Researcher: The site on this GRAM domain-containing protein from a Verrucomicrobiota bacterium mixes hydrophobic side chains with acidic and basic ones. How does a nanobody cover such a surface when burying charges costs them their water?

The target sequence: MALSAGTLFVTSKRLLFNGESRNTSITLTKIVDGHVYSDCIRIEKSSGKPDLFSMNAAQARFVLSLVSVLKEQ

The starting nanobody: QVQLQESGGGLVMTGGSLRLSCAVSGRTFSLAVMAWFRQAPGKEREFVSGMTLSRGRTYSADSVKDRFTISRDKTKNTVYLQMNSLKPEDTAVYYCAASEFYDRRRRYDPSAYSYWGQGTQVTVSS

Predicted starting complex, target first:
Amino acid sequence: MALSAGTLFVTSKRLLFNGESRNTSITLTKIVDGHVYSDCIRIEKSSGKPDLFSMNAAQARFVLSLVSVLKEQ
Amino acid sequence: QVQLQESGGGLVMTGGSLRLSCAVSGRTFSLAVMAWFRQAPGKEREFVSGMTLSRGRTYSADSVKDRFTISRDKTKNTVYLQMNSLKPEDTAVYYCAASEFYDRRRRYDPSAYSYWGQGTQVTVSS
């Protein structure tokens, strides 16, 4: 499924972000937490630096909710 | 943004039953998971039982899983903990907790939960 915030896609296994300068792919199983800010979502992973994606708070909450549902197995 | 209020605690005899309620208000549609924790005097807060709010999957600590049942009434935004066959070691302050994010690896960890109620005392006497 796709969410736009610089073109973010959420599949059953991955978060895929198509940014103007960079593309990012994160396996859902590597995501251990997420945080909503007014202008971005912060994705914490089991290893490596957190990823920040620009979007508004409503979009960020929607993305977190969707990722949580997909991670329920 | 999210407020949790526990109720239903009290004094009960060994072998008795009690049902705790957690009323949820605020931005409730963003919640992914709710859980019950408990803390006995001098001990660390420990996980009791939890549930995912999307698919309704439940999970419980081994020590309570055949005696305690978590459930919810979506129409009332309320989560319950039915406690049966109570024992003195179940005596504790019980806390309702919630998070906007679910991860199976952290489901037992209090630090994974962003919202907490003020707690309700359960005392099980001999």
């Amino acid at each position: 499924m796709a969410l736009s915030a610089g073109t973010l896609f959420v599949t059953s296994k991955r978060l895929l972000f198509n940014g103007e300068s960079r593309n990012t792919s994160i396996t859902l199983t590597k995501i251990v937490d997420g945080h909503v800010y007014s202008d971005c979502i912060r994705i914490e992973k089991s290893s490596g630096k957190p990823d920040l994606f620009s979007m508004n708070a409503a979009q960020a909450r929607f993305v977190l909710s969707l990722v949580s549902v997909l991670k329920e197995q | 943004q999210v407020q949790l209020q526990e109720s239903g605690g009290g004094l009960v005899m060994t072998g008795g039953s009690l049902r705790l309620s957690c009323a949820v208000s605020g931005r409730t549609f963003s919640l992914a998971v709710m859980a019950w924790f408990r803390q006995a005097p001098g001990k660390e807060r420990e996980f009791v039982s939890g549930m995912t709010l999307s698919r309704g999957r439940t999970y419980s600590a081994d020590s309570v899983k055949d005696r305690f049942t978590i459930s919810r009434d979506k129409t009332k935004n309320t989560v319950y903990l039915q406690m049966n066959s109570l024992k003195p070691e179940d005596t504790a302050v019980y806390y309702c907790a919630a998070s906007e994010f679910y991860d199976r690896r952290r489901r037992y960890d209090p630090s994974a939960y962003s919202y907490w109620g003020q707690g309700t005392q359960v005392t099980v006497s001999s």

Modeller: It has to match shape and charge together. All structures and outcomes here are computed predictions, assessed at the interface, rather than measurements. Numbering is sequential along each chain, with no antibody scheme.

Researcher: What is the expected effect of Ser54Pro, in the binder's CDR2?

Modeller: It is expected to diminish binding. Serine only grazes target Val69 and Glu72, and the variant has no reliable pose. Proline may restrict the loop's backbone unfavorably. The starting design remains our reference, the best so far.

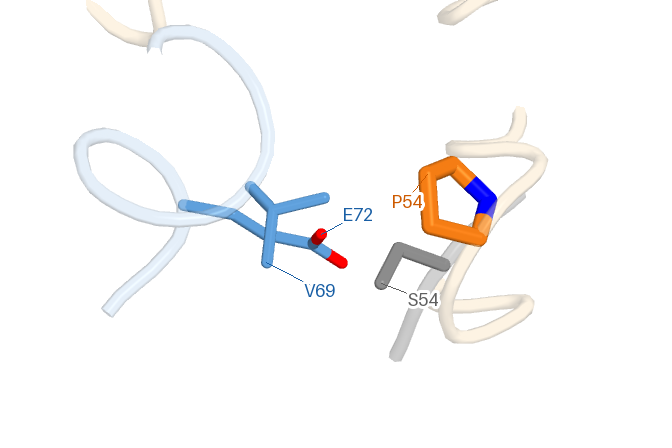
Ser54Pro near target Val69 and Glu72, with the old side chain gray, the new one orange and target residues blue. Dashes in these pictures mark polar contacts in a single prediction; the text follows the consensus of the predictions, so the two can differ.

Researcher: Is Thr52Leu, also in CDR2, predicted to be the better binder?

Modeller: No, predicted worse. Threonine rests against target Glu72 and hydrogen-bonds to it. Leucine has no hydroxyl, a plausible cause, though the variant cannot be placed confidently.

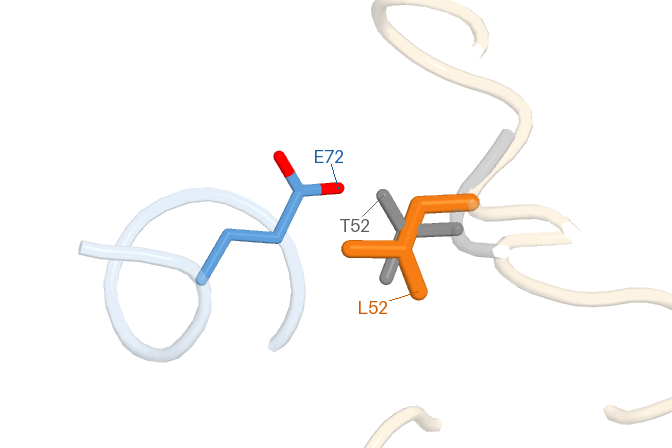
Thr52Leu beside target Glu72.

Researcher: Assume Phe101Arg is introduced in CDR3. Is binding predicted to drop?

Modeller: Yes, predicted to drop. Phenylalanine nestles among target Ile31, Val32, Asp33, Leu64, Val67 and Lys71. Arginine gives no dependable pose, probably because this largely hydrophobic patch accommodates its charge poorly.

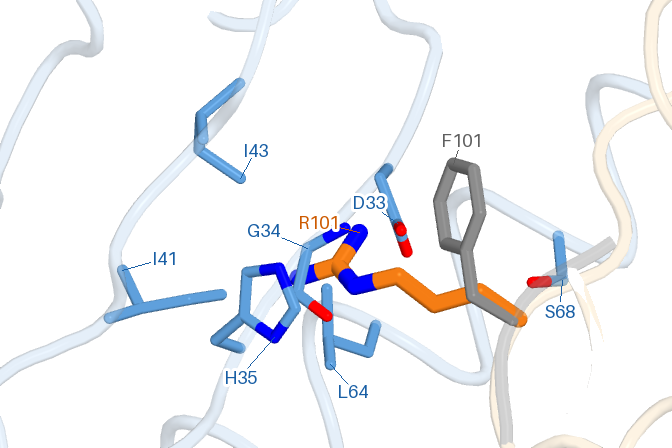
Phe101Arg overlaid on the earlier pose, with target residues including Asp33, Ile41, Ile43 and Leu64.

Researcher: Would the neighboring Tyr102Asn outcompete the reference?

Modeller: No, it is predicted to lose. Tyrosine makes a backbone hydrogen bond with target Ser68 and lies against Glu72. The variant's placement is uncertain, but asparagine likely cannot replace the ring's broad surface.

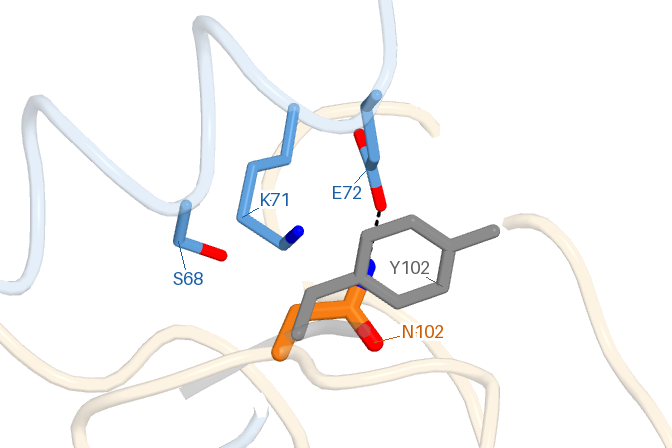
Tyr102Asn with target Ser68, Lys71 and Glu72.

Researcher: Is Arg57Leu, in CDR2, a gain, a loss or neutral?

Modeller: A predicted gain, and the new reference. Arginine brushes target Glu72 and Gln73, and leucine only Glu72, which explains little. Binder Asp103 gains contact with target Val32, so the benefit may be indirect.

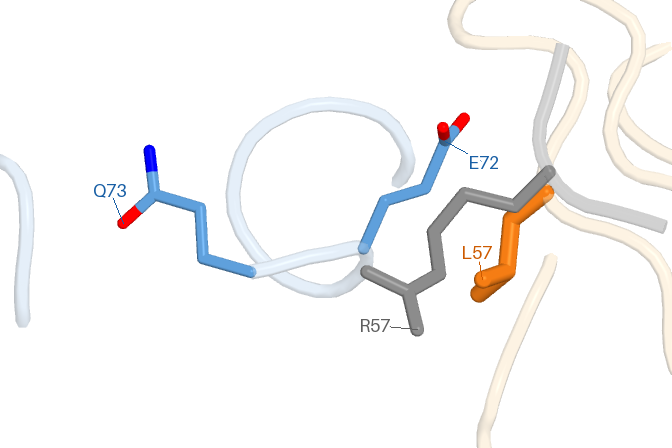
Arg57Leu near target Glu72 and Gln73.

Researcher: True or false: Arg55Ile, in the same loop, changes binding very little.

Modeller: False; predicted binding deteriorates sharply. Arginine lies along target Glu72 and forms a backbone hydrogen bond with it, whereas isoleucine yields no trustworthy pose. A branched, uncharged side chain may suit this acidic neighbor poorly.

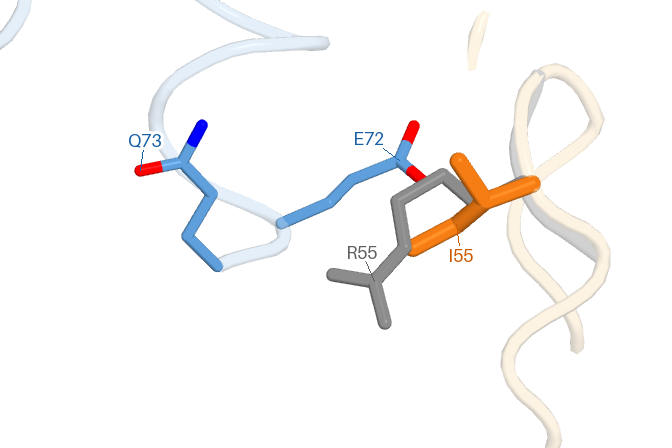
Arg55Ile overlaid on the earlier pose, beside target Glu72 and Gln73.

Researcher: What should we expect from Tyr102Asp?

Modeller: Much weaker predicted binding, with no settled pose. In the reference, tyrosine leans on target Lys71 and Glu72 and keeps its backbone bond with Ser68. Aspartate removes the ring, as asparagine does, and may also repel Glu72.

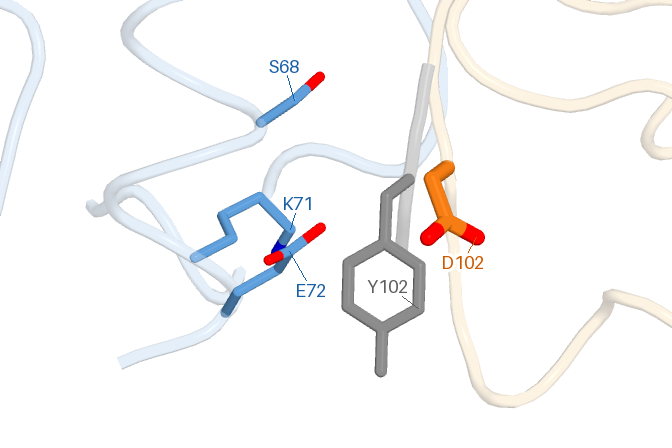
Tyr102Asp with target Ser68, Lys71 and Glu72.

Researcher: Is a variant combining Arg55Lys with CDR3's Arg104Lys predicted to bind better?

Modeller: Yes, predicted better, and both enter the reference. Lys55 keeps arginine's contacts with target Glu72 and adds a hydrogen bond to that residue's backbone. Position 104 has no persistent target contact either way. That points toward Lys55, but neither mutation is isolated, so the credit stays open.

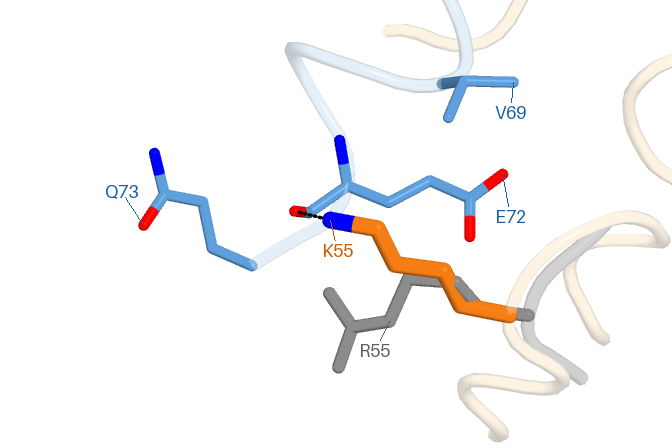
Arg55Lys with target Val69, Glu72 and Gln73.

Researcher: Suppose CDR3 takes Arg105Ser. Does predicted binding fall?

Modeller: No, it is predicted to rise, so serine is kept. Arginine hydrogen-bonds to the backbone of target Thr29 but sits near the similarly positive Lys71. Serine merely skims target Val32. Relieving the repulsion seems to outweigh the lost bond.

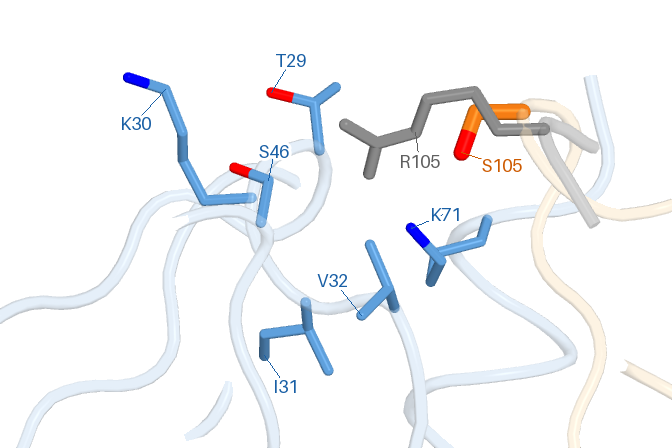
Arg105Ser with target residues including Thr29, Val32 and Lys71.

Researcher: Would Tyr102Asn together with Asp103Phe outcompete the reference?

Modeller: No, it is predicted to lose badly, with no convincing pose. It removes both the ring lying on target Lys71 and Glu72 and the aspartate that touches Val32 and forms a salt bridge with Lys71. Tyr102Asn is unfavorable alone in the starting design; losing the charge pair may compound that.

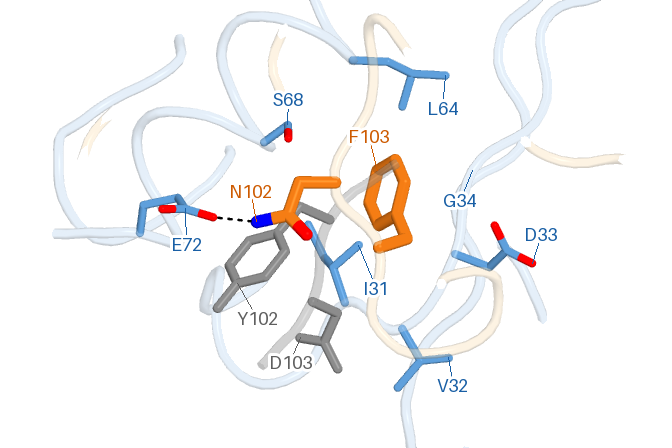
Asp103Phe and Tyr102Asn with target residues including Val32, Ser68 and Glu72.

Researcher: How would you label Phe101Asn with Tyr102Phe: gain, loss or neutral?

Modeller: A large predicted loss, and the pose is unresolved. Small, polar asparagine presumably cannot fill the patch around target Ile31, Leu64 and Val67. Position 102 keeps a ring but loses its hydroxyl, and the effects cannot be separated.

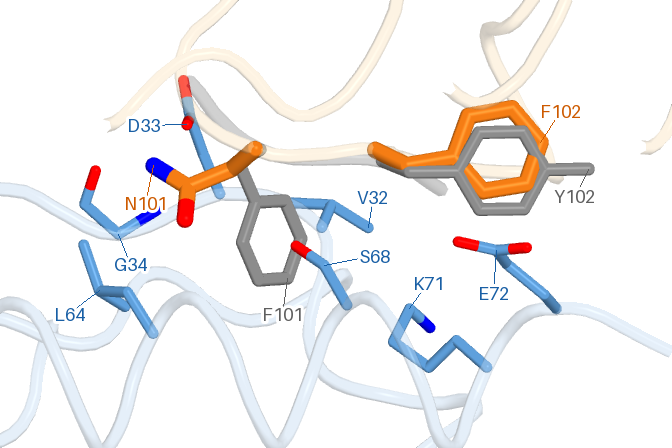
Phe101Asn and Tyr102Phe overlaid on the earlier pose, with target residues including Val32, Leu64 and Glu72.

Researcher: True or false: Ser30Asp, in CDR1, makes little difference.

Modeller: True, as modelled, so the reference stands. Serine has no lasting target contact, while aspartate meets target Arg61 in a salt bridge. The cost of stripping water from the charges may cancel their attraction.

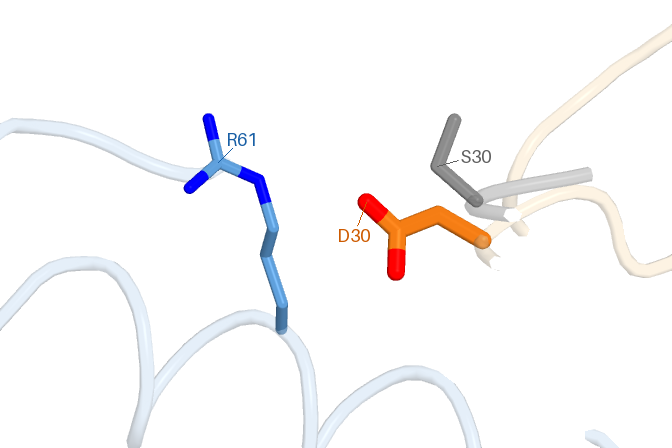
Ser30Asp beside target Arg61.

Researcher: What is the expected effect of Glu100Ile, in CDR3?

Modeller: It is expected to enhance binding, and joins the reference. Glutamate hardly reaches target Ser68, whereas isoleucine settles against Leu64, plausibly extending the hydrophobic contact beside binder Phe101. Binder Phe29 also gains contact with target Arg61, and binder Arg27 no longer holds its positive charge near that arginine.

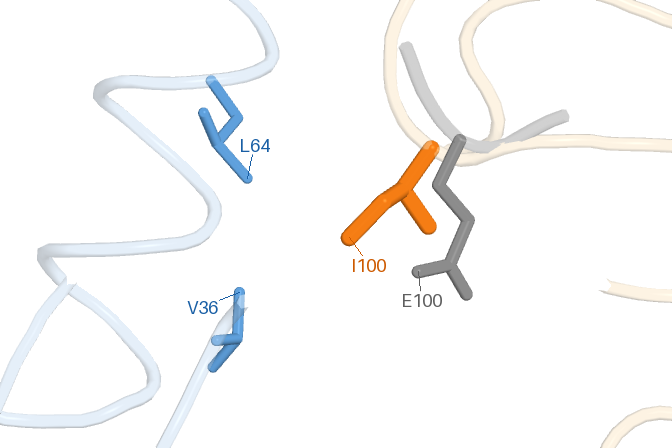
Glu100Ile with target Val36 and Leu64.

Researcher: Is Ile100Thr predicted to be the better binder?

Modeller: No, predicted worse. Threonine gives up the packing against target Leu64 and only brushes Ser68, much like glutamate. This suggests that hydrophobic bulk matters here, beyond simply removing a charge.

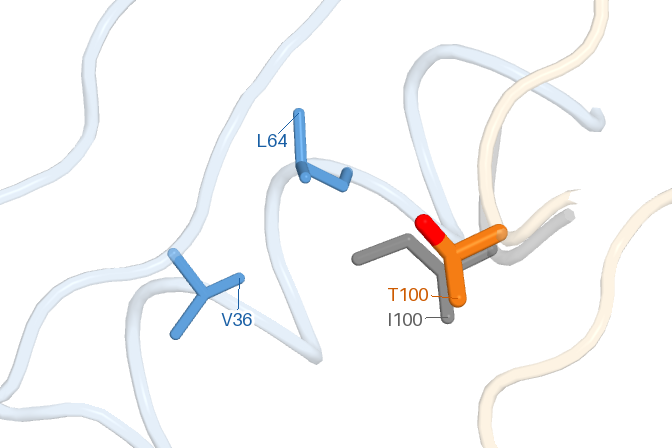
Ile100Thr with target Val36 and Leu64.

Researcher: Assume Asp109Lys is introduced, further along CDR3. Does binding drop?

Modeller: No, it is predicted to stay level, and aspartate remains. Neither side chain consistently reaches the target, which probably explains why charge reversal is tolerated.

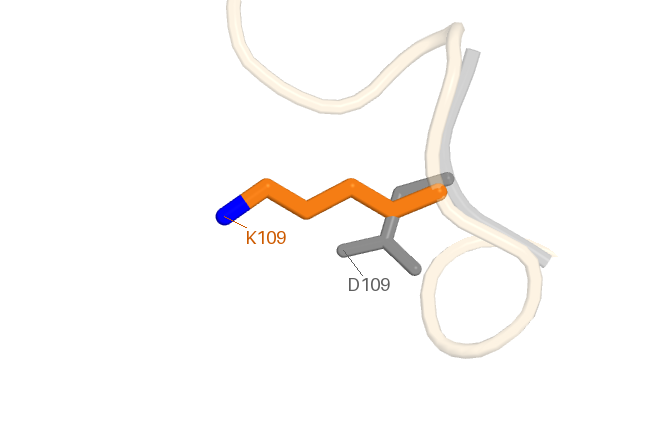
Asp109Lys, with no target residue close enough to be drawn.

Researcher: Would Phe29Tyr, in CDR1, outcompete the reference?

Modeller: Plausibly not; they are modelled as evenly matched, so phenylalanine stays. Tyrosine loses the contact with target Arg61, and binder Arg27 again approaches that like charge. These changes look unfavorable and do not explain the tie.

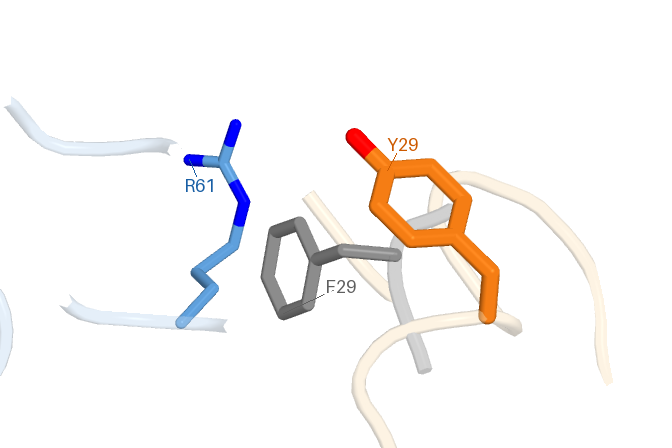
Phe29Tyr near target Arg61.

Researcher: Gain, loss or neutral for Ser54Trp?

Modeller: A large predicted loss. Tryptophan presses against target Val69, which serine only grazes, but binder Phe29 loses contact with target Arg61. Together with proline's result, this suggests the position suits a small, adaptable residue; extra bulk may shift the binder.

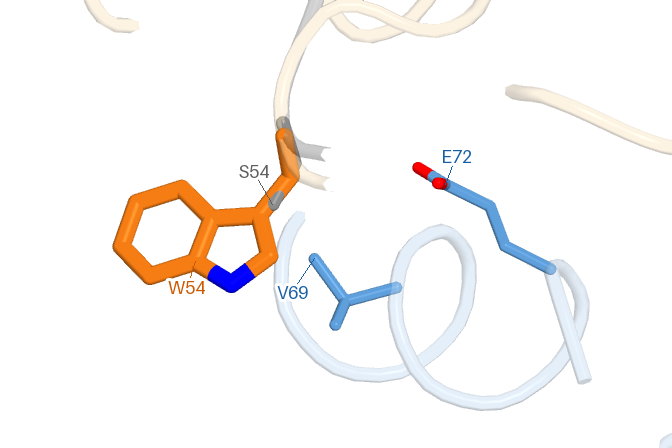
Ser54Trp with target Val69 and Glu72.

Researcher: Which design comes out best overall?

Modeller: The one carrying Arg55Lys, Arg57Leu, Glu100Ile, Arg104Lys and Arg105Ser. It is predicted to bind far better than the start, with moderate confidence in the modelled interface.

Its sequence: QVQLQESGGGLVMTGGSLRLSCAVSGRTFSLAVMAWFRQAPGKEREFVSGMTLSKGLTYSADSVKDRFTISRDKTKNTVYLQMNSLKPEDTAVYYCAASIFYDKSRRYDPSAYSYWGQGTQVTVSS

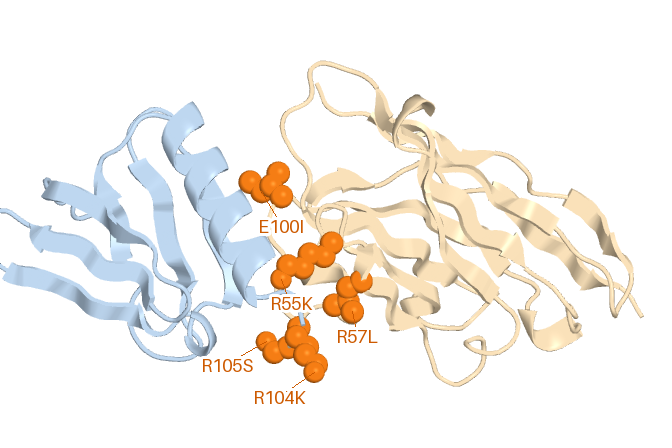
The final complex, with the target pale blue, the binder pale orange and side chains that differ from the start as orange spheres.

Researcher: So what does this target want from a binder?

Modeller: The predictions favor a hydrophobic and aromatic center in CDR3: Ile100 against target Leu64, Phe101 in the patch around target Ile31, Leu64 and Val67, and Tyr102 across target Lys71 and Glu72. Complementary charges border it, with binder Asp103 paired to target Lys71 and binder Arg106, never varied here, to target Asp33. In CDR2, they favor hydrogen-bonding Thr52 and a long, positive side chain at 55, both meeting target Glu72, plus leucine over arginine at 57.

They disfavor polar or charged replacements at binder positions 100 and 101, losing the ring at 102, arginine at 105 near target Lys71, and proline or tryptophan at 54. An added contact alone, even a salt bridge, need not improve predicted binding.